# Mutational analysis of an antibody Fv designed against a YbgA family protein

The target was a YbgA family protein from Clostridium thailandense, possibly a single domain of it. Its site comprised helical surfaces and a short, lysine-rich loop.

Target sequence: MIDKAERKRIEEEWAKYKYCIMERSYKFYKEISKSLSHSNISYEQFIGQINQFMSIKTDKSQILNTIYHVWGYFKKIASEEEKKQVLILINKYKNNQCSEREIKTLLYQYALKYNVTYLINSYYFNK

Starting Fv: VH: QVQLVQSGAELKKPGASVKLSCKASGYIFTDYDISWVKQATGQGLEWIGEIDPENGEAYYNEKFKGRATLTADKSTSTAYMELRSLRSEDSAVYFCARETADDEFDIWGTGTTVTVSS VL: DIQMTQSPSSLSASVGDRVTITCKASDHIGPKLAWYQQKPGQAPRLLISGVSSLQTGVPSRFSGSGTGKDYTLTISSLQPEDFATYYCQQLFMSPLTFGGGTKVEIK

The predicted pose of the binder on its target:
Amino acid sequence: MIDKAERKRIEEEWAKYKYCIMERSYKFYKEISKSLSHSNISYEQFIGQINQFMSIKTDKSQILNTIYHVWGYFKKIASEEEKKQVLILINKYKNNQCSEREIKTLLYQYALKYNVTYLINSYYFNK
Amino acid sequence: QVQLVQSGAELKKPGASVKLSCKASGYIFTDYDISWVKQATGQGLEWIGEIDPENGEAYYNEKFKGRATLTADKSTSTAYMELRSLRSEDSAVYFCARETADDEFDIWGTGTTVTVSS
Amino acid sequence: DIQMTQSPSSLSASVGDRVTITCKASDHIGPKLAWYQQKPGQAPRLLISGVSSLQTGVPSRFSGSGTGKDYTLTISSLQPEDFATYYCQQLFMSPLTFGGGTKVEIK
């Protein structure tokens, strides 16, 4: 059992890591999410899980899955030109014609433009 | 029991307006967006738009922008769609649907038939 | 707009048959695909979310898959209660477009 302050600390830190974990493994993202909603893991247990899963290398399919989920923050508010731009980069990425960094740069620019604080504060955009 | 109950059938003339209602019960109304979907007789489904009942923001399919207006009343847990300048091709069943966090439509209203005839 | 081309538009099959319905997206939508069932005179019902996740209460004979821009709904052993029209929907880009529907009739 953990107190409310420890729970809040875990939830705030999870919000920052969740897309980092998702692009490494959607399965592990789901496992951590379930762990947090169904049990009272300690901050030590939580960080231990994060450190374990952050050591896993990303791959193309997991990176793409995560891009599709992050785009969800913009799909209702993006302009037609912005929708076209993200589709162009996704197509290029699938064809090895651009990097994940290029797509993340675009998504971060949208997060700033639309003031999506959740994404601005995410470790997903860190190097 | 989670449900969306829609208003009754409407018969309208071309050029008129119609305002359809969708009353939610069994869940916290402001926790989920509400989408509206058109189905002409014997035809497929067409997304009209959605509304966030918490803040009143609406997003539209460009095909309906300028003619459709989506609103929500928190105090009665009711979403509304107004469709203006009705044409015969607006004759359809109109559904409301609740969106999950992933925007899937997990609960649908009963549908309202709108008939536009000259 | 992303178009969803659904095929076939209709089919007839016997109880016990394996039925396959496909949707092709005009551009990449990744995991953002749902399947709905609609019986005559009723509202649609969500069957599958996220390409392959069955909703609570949906029989295990229903399954979904996808590769590239092609998505498939499969009914492994058709039952009389499966007479309905099936729709796919993409949830990646607004407007949230549906496939044209597939009417499944039981012989």

All structures and binding outcomes described here were computed, not measured. Binder residues carry the prefix HC (heavy chain) or LC (light chain) and are numbered sequentially along each chain; unprefixed residues belong to the target. Each variant was built on the best design so far, termed the reference, which changed only where stated.

## 1. HC D33N, LC D27L and LC L91F

HC D33 formed a salt bridge with K76, LC D27 lay against L87, and LC L91 made a backbone hydrogen bond to K75. When these mutations entered the reference, predicted binding declined sharply. No reliable pose emerged, leaving lost charge pairing and added bulk as possible causes.

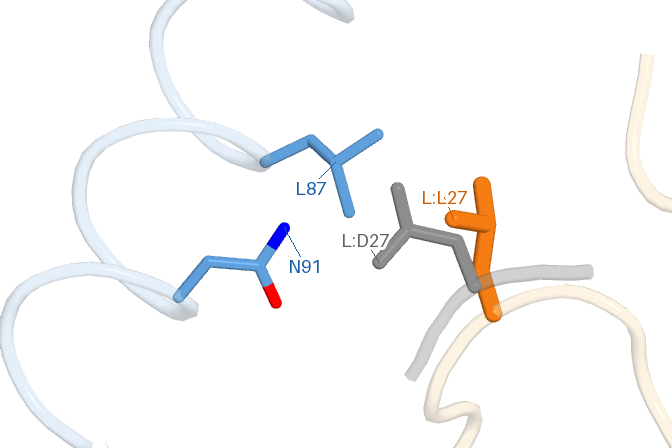
LC D27L is shown near L87 and N91, with the old side chain gray, the new one orange and target residues blue. Dashes in these pictures mark polar contacts in a single prediction; a bond that most other predictions lack is treated as absent in the text.

## 2. HC Y59Q, LC G30S and LC F92L

HC Y59 rested on K76 and I77, LC G30 grazed Y68, and LC F92 nestled among Y68, W71 and I90. The prediction classified this variant as strongly affinity-reducing. Its placement was uncertain, but removing two aromatic rings plausibly cost packing.

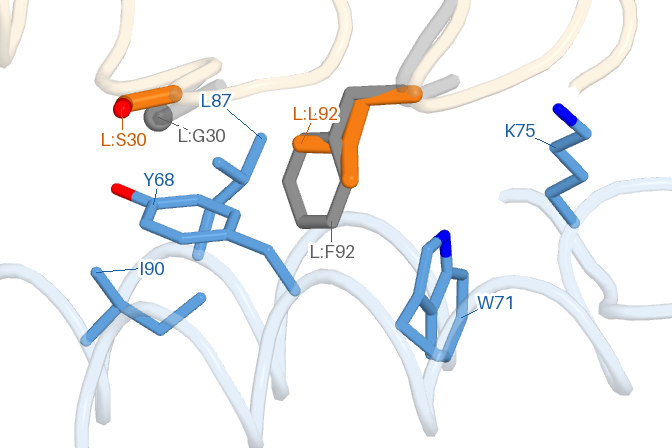
LC F92L and LC G30S are overlaid on the reference pose beside Y68, W71, K75, L87 and I90.

## 3. HC Y59G, LC L91P and LC F92L

The same two aromatics were replaced, together with LC L91, the backbone partner of K75. The complex was predicted to bind far less tightly than the reference. No dependable structure resulted; proline may have compounded the packing losses by distorting CDR-L3.

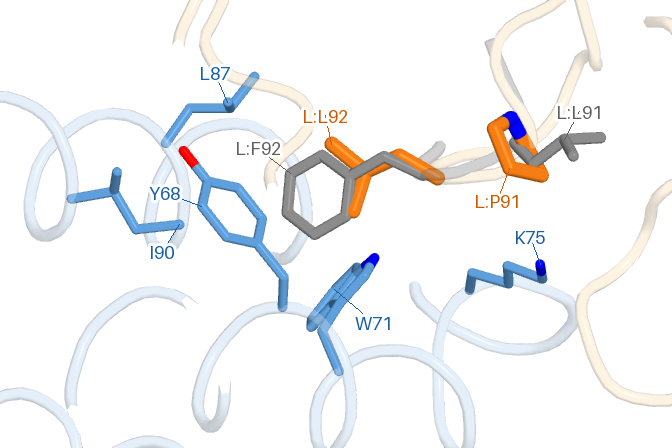
LC F92L and LC L91P are overlaid on the reference pose beside Y68, W71, K75, L87 and I90.

## 4. HC Y59H, LC F92Y and LC S94G

Both aromatic positions retained rings, while glycine replaced LC S94, which made a backbone hydrogen bond to K83. This variant registered a large computed regression from the reference. Its contacts could not be assigned. A hydroxyl in nonpolar surroundings or a more flexible loop might have contributed.

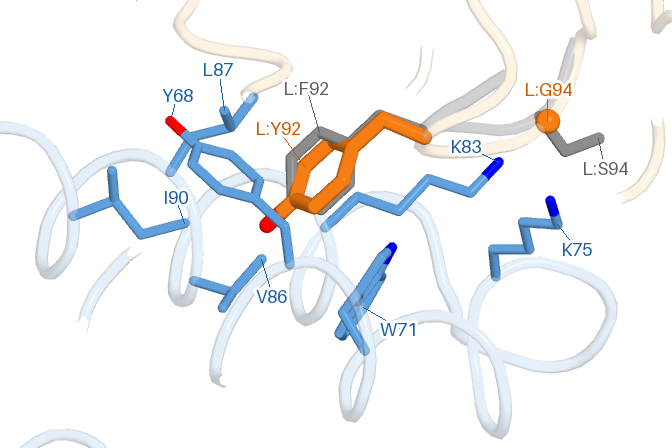
LC F92Y and LC S94G are overlaid on the reference pose beside Y68, W71, K83 and I90.

## 5. LC I29V, LC G30N and LC L91N

LC I29 and LC G30 only brushed Y68, whereas LC L91 bonded to K75. The modelled interaction lost much of its strength against the reference. No credible pose was found, and the original contacts did not explain so large a loss.

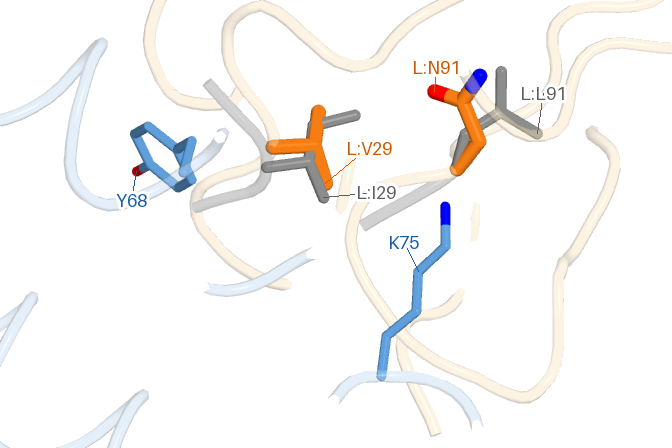
LC L91N and LC I29V are overlaid on the reference pose beside Y68 and K75.

## 6. HC T100P, HC D103S and LC K32I

HC T100 had no stable contact, HC D103 formed salt bridges with K75 and K76, and LC K32 leaned on H69. With these mutations introduced, predicted binding declined. The pose was unresolved, although losing the carboxylate shared by both target lysines was a likely contributor.

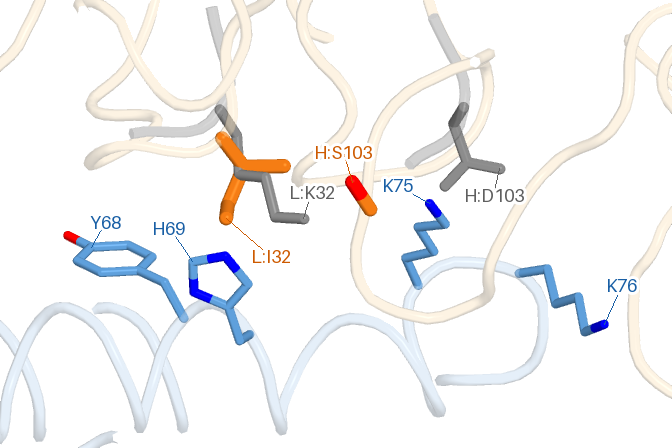
LC K32I and HC D103S are shown with Y68, H69, K75 and K76.

## 7. LC H28Q, LC P31V and LC F92L

LC H28 hydrogen-bonded to N91 and touched K94, while LC P31 and LC F92 both contacted Y68. The variant was classed as greatly reducing predicted affinity. It could not be placed reliably, perhaps because two supports for Y68 changed together.

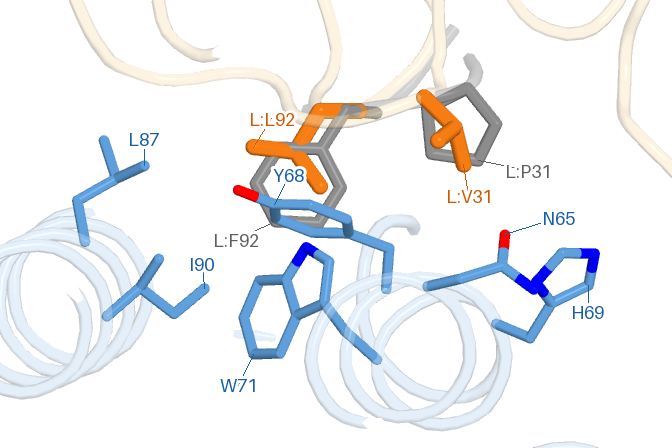
LC F92L and LC P31V are shown with N65, Y68, H69, W71, L87 and I90.

## 8. LC H28I and LC F92A

LC H28 supplied the polar link to N91, and LC F92 covered the hydrophobic patch around W71. The modelled complex bound much less tightly than the reference. No trustworthy geometry was obtained, but isoleucine lacks a hydrogen-bonding side chain, and alanine probably left the patch unfilled.

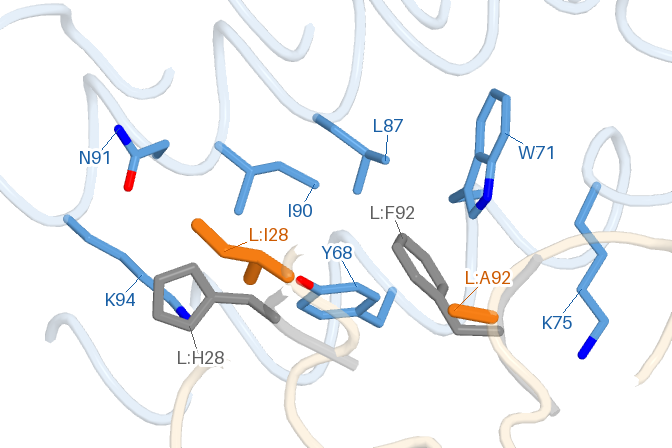
LC F92A and LC H28I are shown with Y68, W71, I90, N91 and K94.

## 9. HC E99N, HC A101E and LC L91S

HC E99 was one of several acids paired with K76, HC A101 had no persistent contact, and LC L91 bonded to K75. The result was a predicted improvement, and this variant became the reference.

HC E101 formed a salt bridge with K18, HC N99 scarcely reached K76, and LC S91 preserved the backbone bond. LC P31 gained contact with N65, LC H28 stopped packing against K94, and LC K32 shifted from H69 to Y68, near the like-charged K75. The new salt bridge may have helped, or the smaller serine may have let the light-chain loops settle; neither effect was isolated.

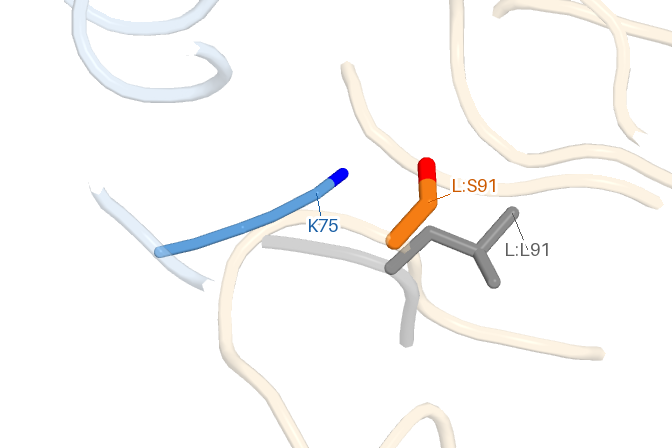
LC L91S is shown with K75.

## 10. LC S53A and LC L96I

LC S53 and LC L96 made marginal contact with K30 and K75, respectively. The predicted interaction kept roughly the strength of the reference, which was retained. Neither new residue engaged the target consistently. LC P31 lost N65, and LC K32 left both Y68 and K75, so reduced repulsion may have offset reduced packing.

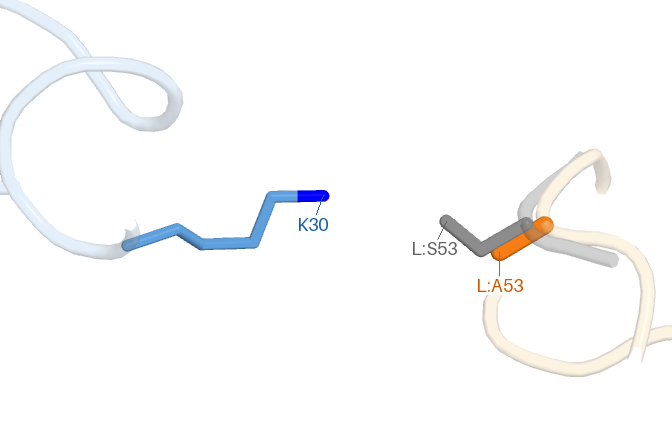
LC S53A is shown with K30.

## 11. HC D33S, HC N99L and LC K32G

HC D33 paired with K76, HC N99 skimmed that lysine, and LC K32 lay on Y68 near K75. When these mutations were introduced, computed binding declined. HC S33 and LC G32 made no lasting contacts, and HC L99 remained peripheral. Contacts with I77, K18 and N65 disappeared, although LC H28 again packed against K94. These losses apparently outweighed any relief of repulsion.

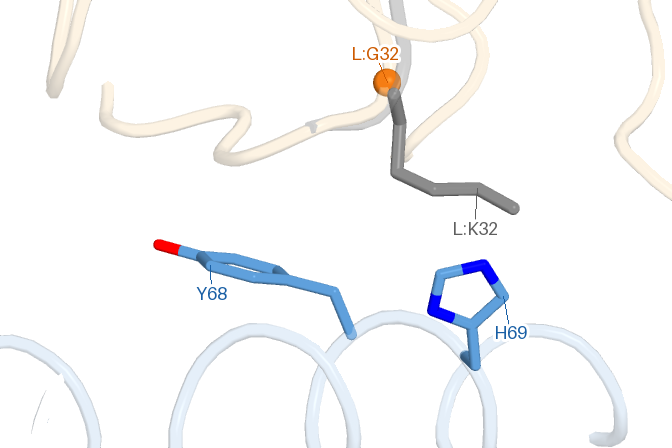
LC K32G is shown with Y68 and H69.

## 12. HC E101Y, LC G30W and LC S94D

HC E101 paired with K18, LC G30 grazed Y68, and LC S94 made its backbone bond to K83. The computed classification was strongly affinity-reducing. Without a reliable pose the cause remained open, though tryptophan may have been too large for a glycine position.

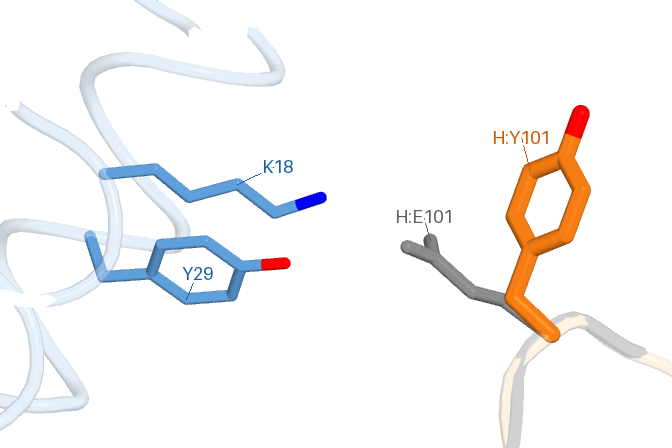
HC E101Y is overlaid on the reference pose beside K18 and Y29.

## 13. LC P31F and LC S91E

LC P31 sat against N65 and Y68, and LC S91 held the backbone bond to K75. The complex was expected to bind far less tightly than the reference.

LC F31 touched N65 but not Y68, and LC E91 kept the backbone bond without adding a salt bridge. HC E101 lost K18, LC H28 exchanged a hydrogen bond to K94 for packing, and LC K32 no longer lay near K75. The two larger side chains may have disturbed the seating of the loops.

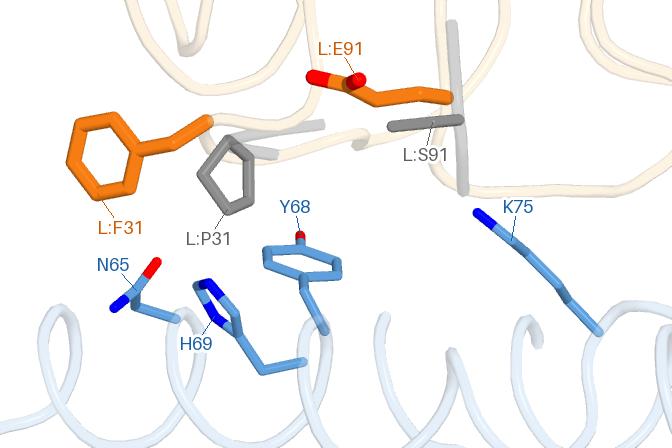
LC P31F and LC S91E are shown with N65, Y68, H69 and K75.

## 14. HC D102H, LC S91Q and LC M93H

HC D102 lightly touched H69 and K75, LC S91 bonded to K75, and LC M93 lay among W71, K83 and L87. The prediction marked a large regression from the reference. The pose was indeterminate, but polar histidine was plausibly a poor substitute for flexible methionine on this largely hydrophobic surface.

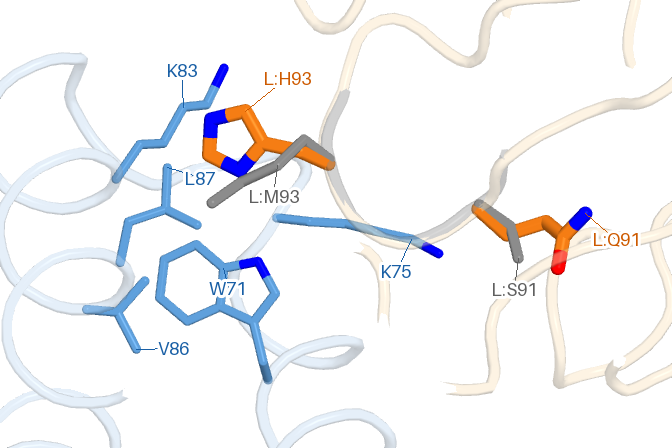
LC M93H and LC S91Q are overlaid on the reference pose beside W71, K75, K83, V86 and L87.

## 15. HC N99Y, HC D103P and LC S94G

HC N99 was marginal to K76, HC D103 bridged K75 and K76, and LC S94 bonded to K83. The modelled interaction weakened greatly against the reference. No dependable pose remained; loss of the shared carboxylate and altered loop conformations were both plausible causes.

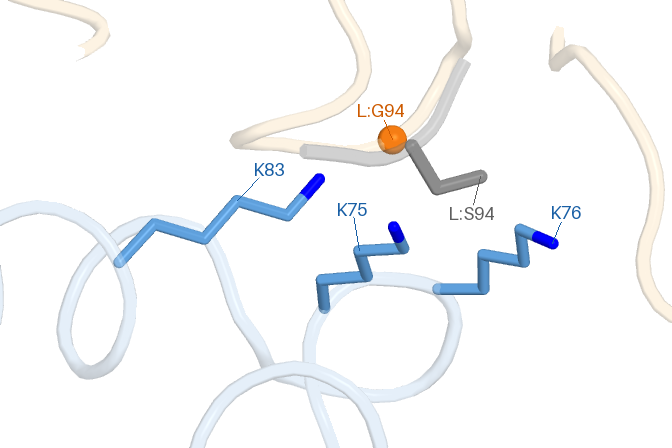
LC S94G is shown with K75, K76 and K83.

## 16. LC K32M and LC S53D

LC K32 contacted Y68 with its positive charge near K75, and LC S53 just reached K30. When both mutations were introduced, predicted binding improved, and the variant became the reference.

LC M32 packed against both Y68 and H69. Methionine probably preserved the reach of lysine without its repulsion, which the isoleucine and glycine tried earlier were too short to do. LC D53 still only grazed K30, although its complementary charge may have contributed.

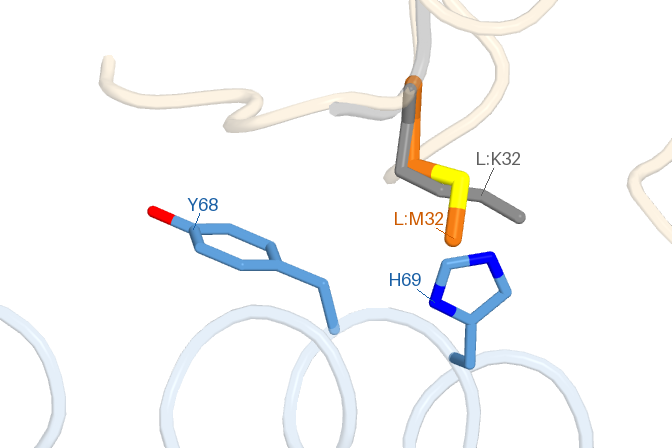
LC K32M is shown with Y68 and H69.

## 17. HC E101P, LC D27N and LC I29V

HC E101 formed the salt bridge with K18, LC D27 rested on L87, and LC I29 brushed Y68. The variant was classified as affinity-enhancing in the prediction and became the reference.

HC P101 had no stable target contact, so the K18 bridge appeared dispensable. LC N27 and LC V29 retained their predecessors' contacts. Between them, LC H28 gave up its hydrogen bond to K94, packed against Y68, and hydrogen-bonded to Y68 and the L87 backbone. The flanking mutations may have repositioned this histidine, though a contribution from the proline could not be excluded.

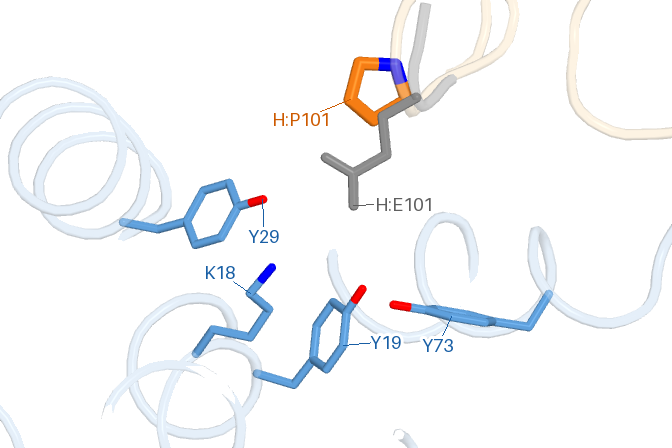
HC E101P is shown with K18, Y19, Y29 and Y73.

## The final design and the preferences of the target

Variant 17 was the best overall, with a confidently modelled interface and far better predicted binding than the start. It carried HC E99N, HC A101P, LC D27N, LC I29V, LC K32M, LC S53D and LC L91S.

Final Fv: VH: QVQLVQSGAELKKPGASVKLSCKASGYIFTDYDISWVKQATGQGLEWIGEIDPENGEAYYNEKFKGRATLTADKSTSTAYMELRSLRSEDSAVYFCARNTPDDEFDIWGTGTTVTVSS VL: DIQMTQSPSSLSASVGDRVTITCKASNHVGPMLAWYQQKPGQAPRLLISGVSDLQTGVPSRFSGSGTGKDYTLTISSLQPEDFATYYCQQSFMSPLTFGGGTKVEIK

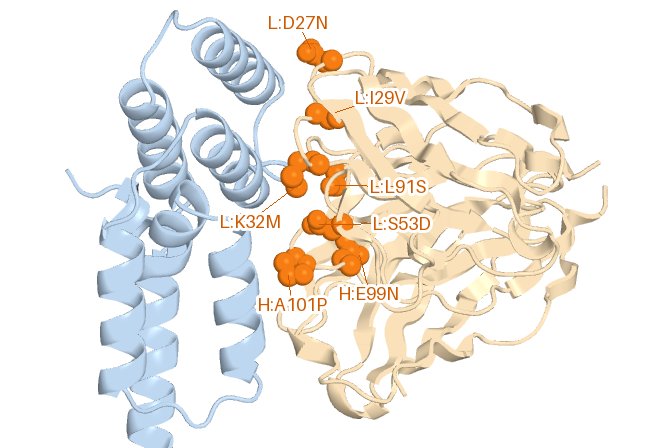
The final complex is shown with the target pale blue, the binder pale orange and side chains differing from the start as orange spheres.

The predictions favored acidic side chains facing the target's lysines: HC E50 at K76, HC D103 at K75 and K76, and LC D53, which formed a salt bridge with K30 in the final model. HC Y59 added aromatic packing on K76 and I77, and HC D102 hydrogen-bonded to H69. On the helical surface, they favored phenylalanine at LC 92, methionines at LC 32 and LC 93, compact proline at LC 31, and a hydrogen-bonding histidine at LC 28. Small serines at LC 91 and LC 94 maintained the backbone bonds to K75 and K83.

The predictions disfavored variants that replaced LC F92, HC Y59 or HC D103, or that put bulkier residues at LC 30, LC 31 or LC 91. Because every variant combined mutations, each of these positional preferences remained an inference.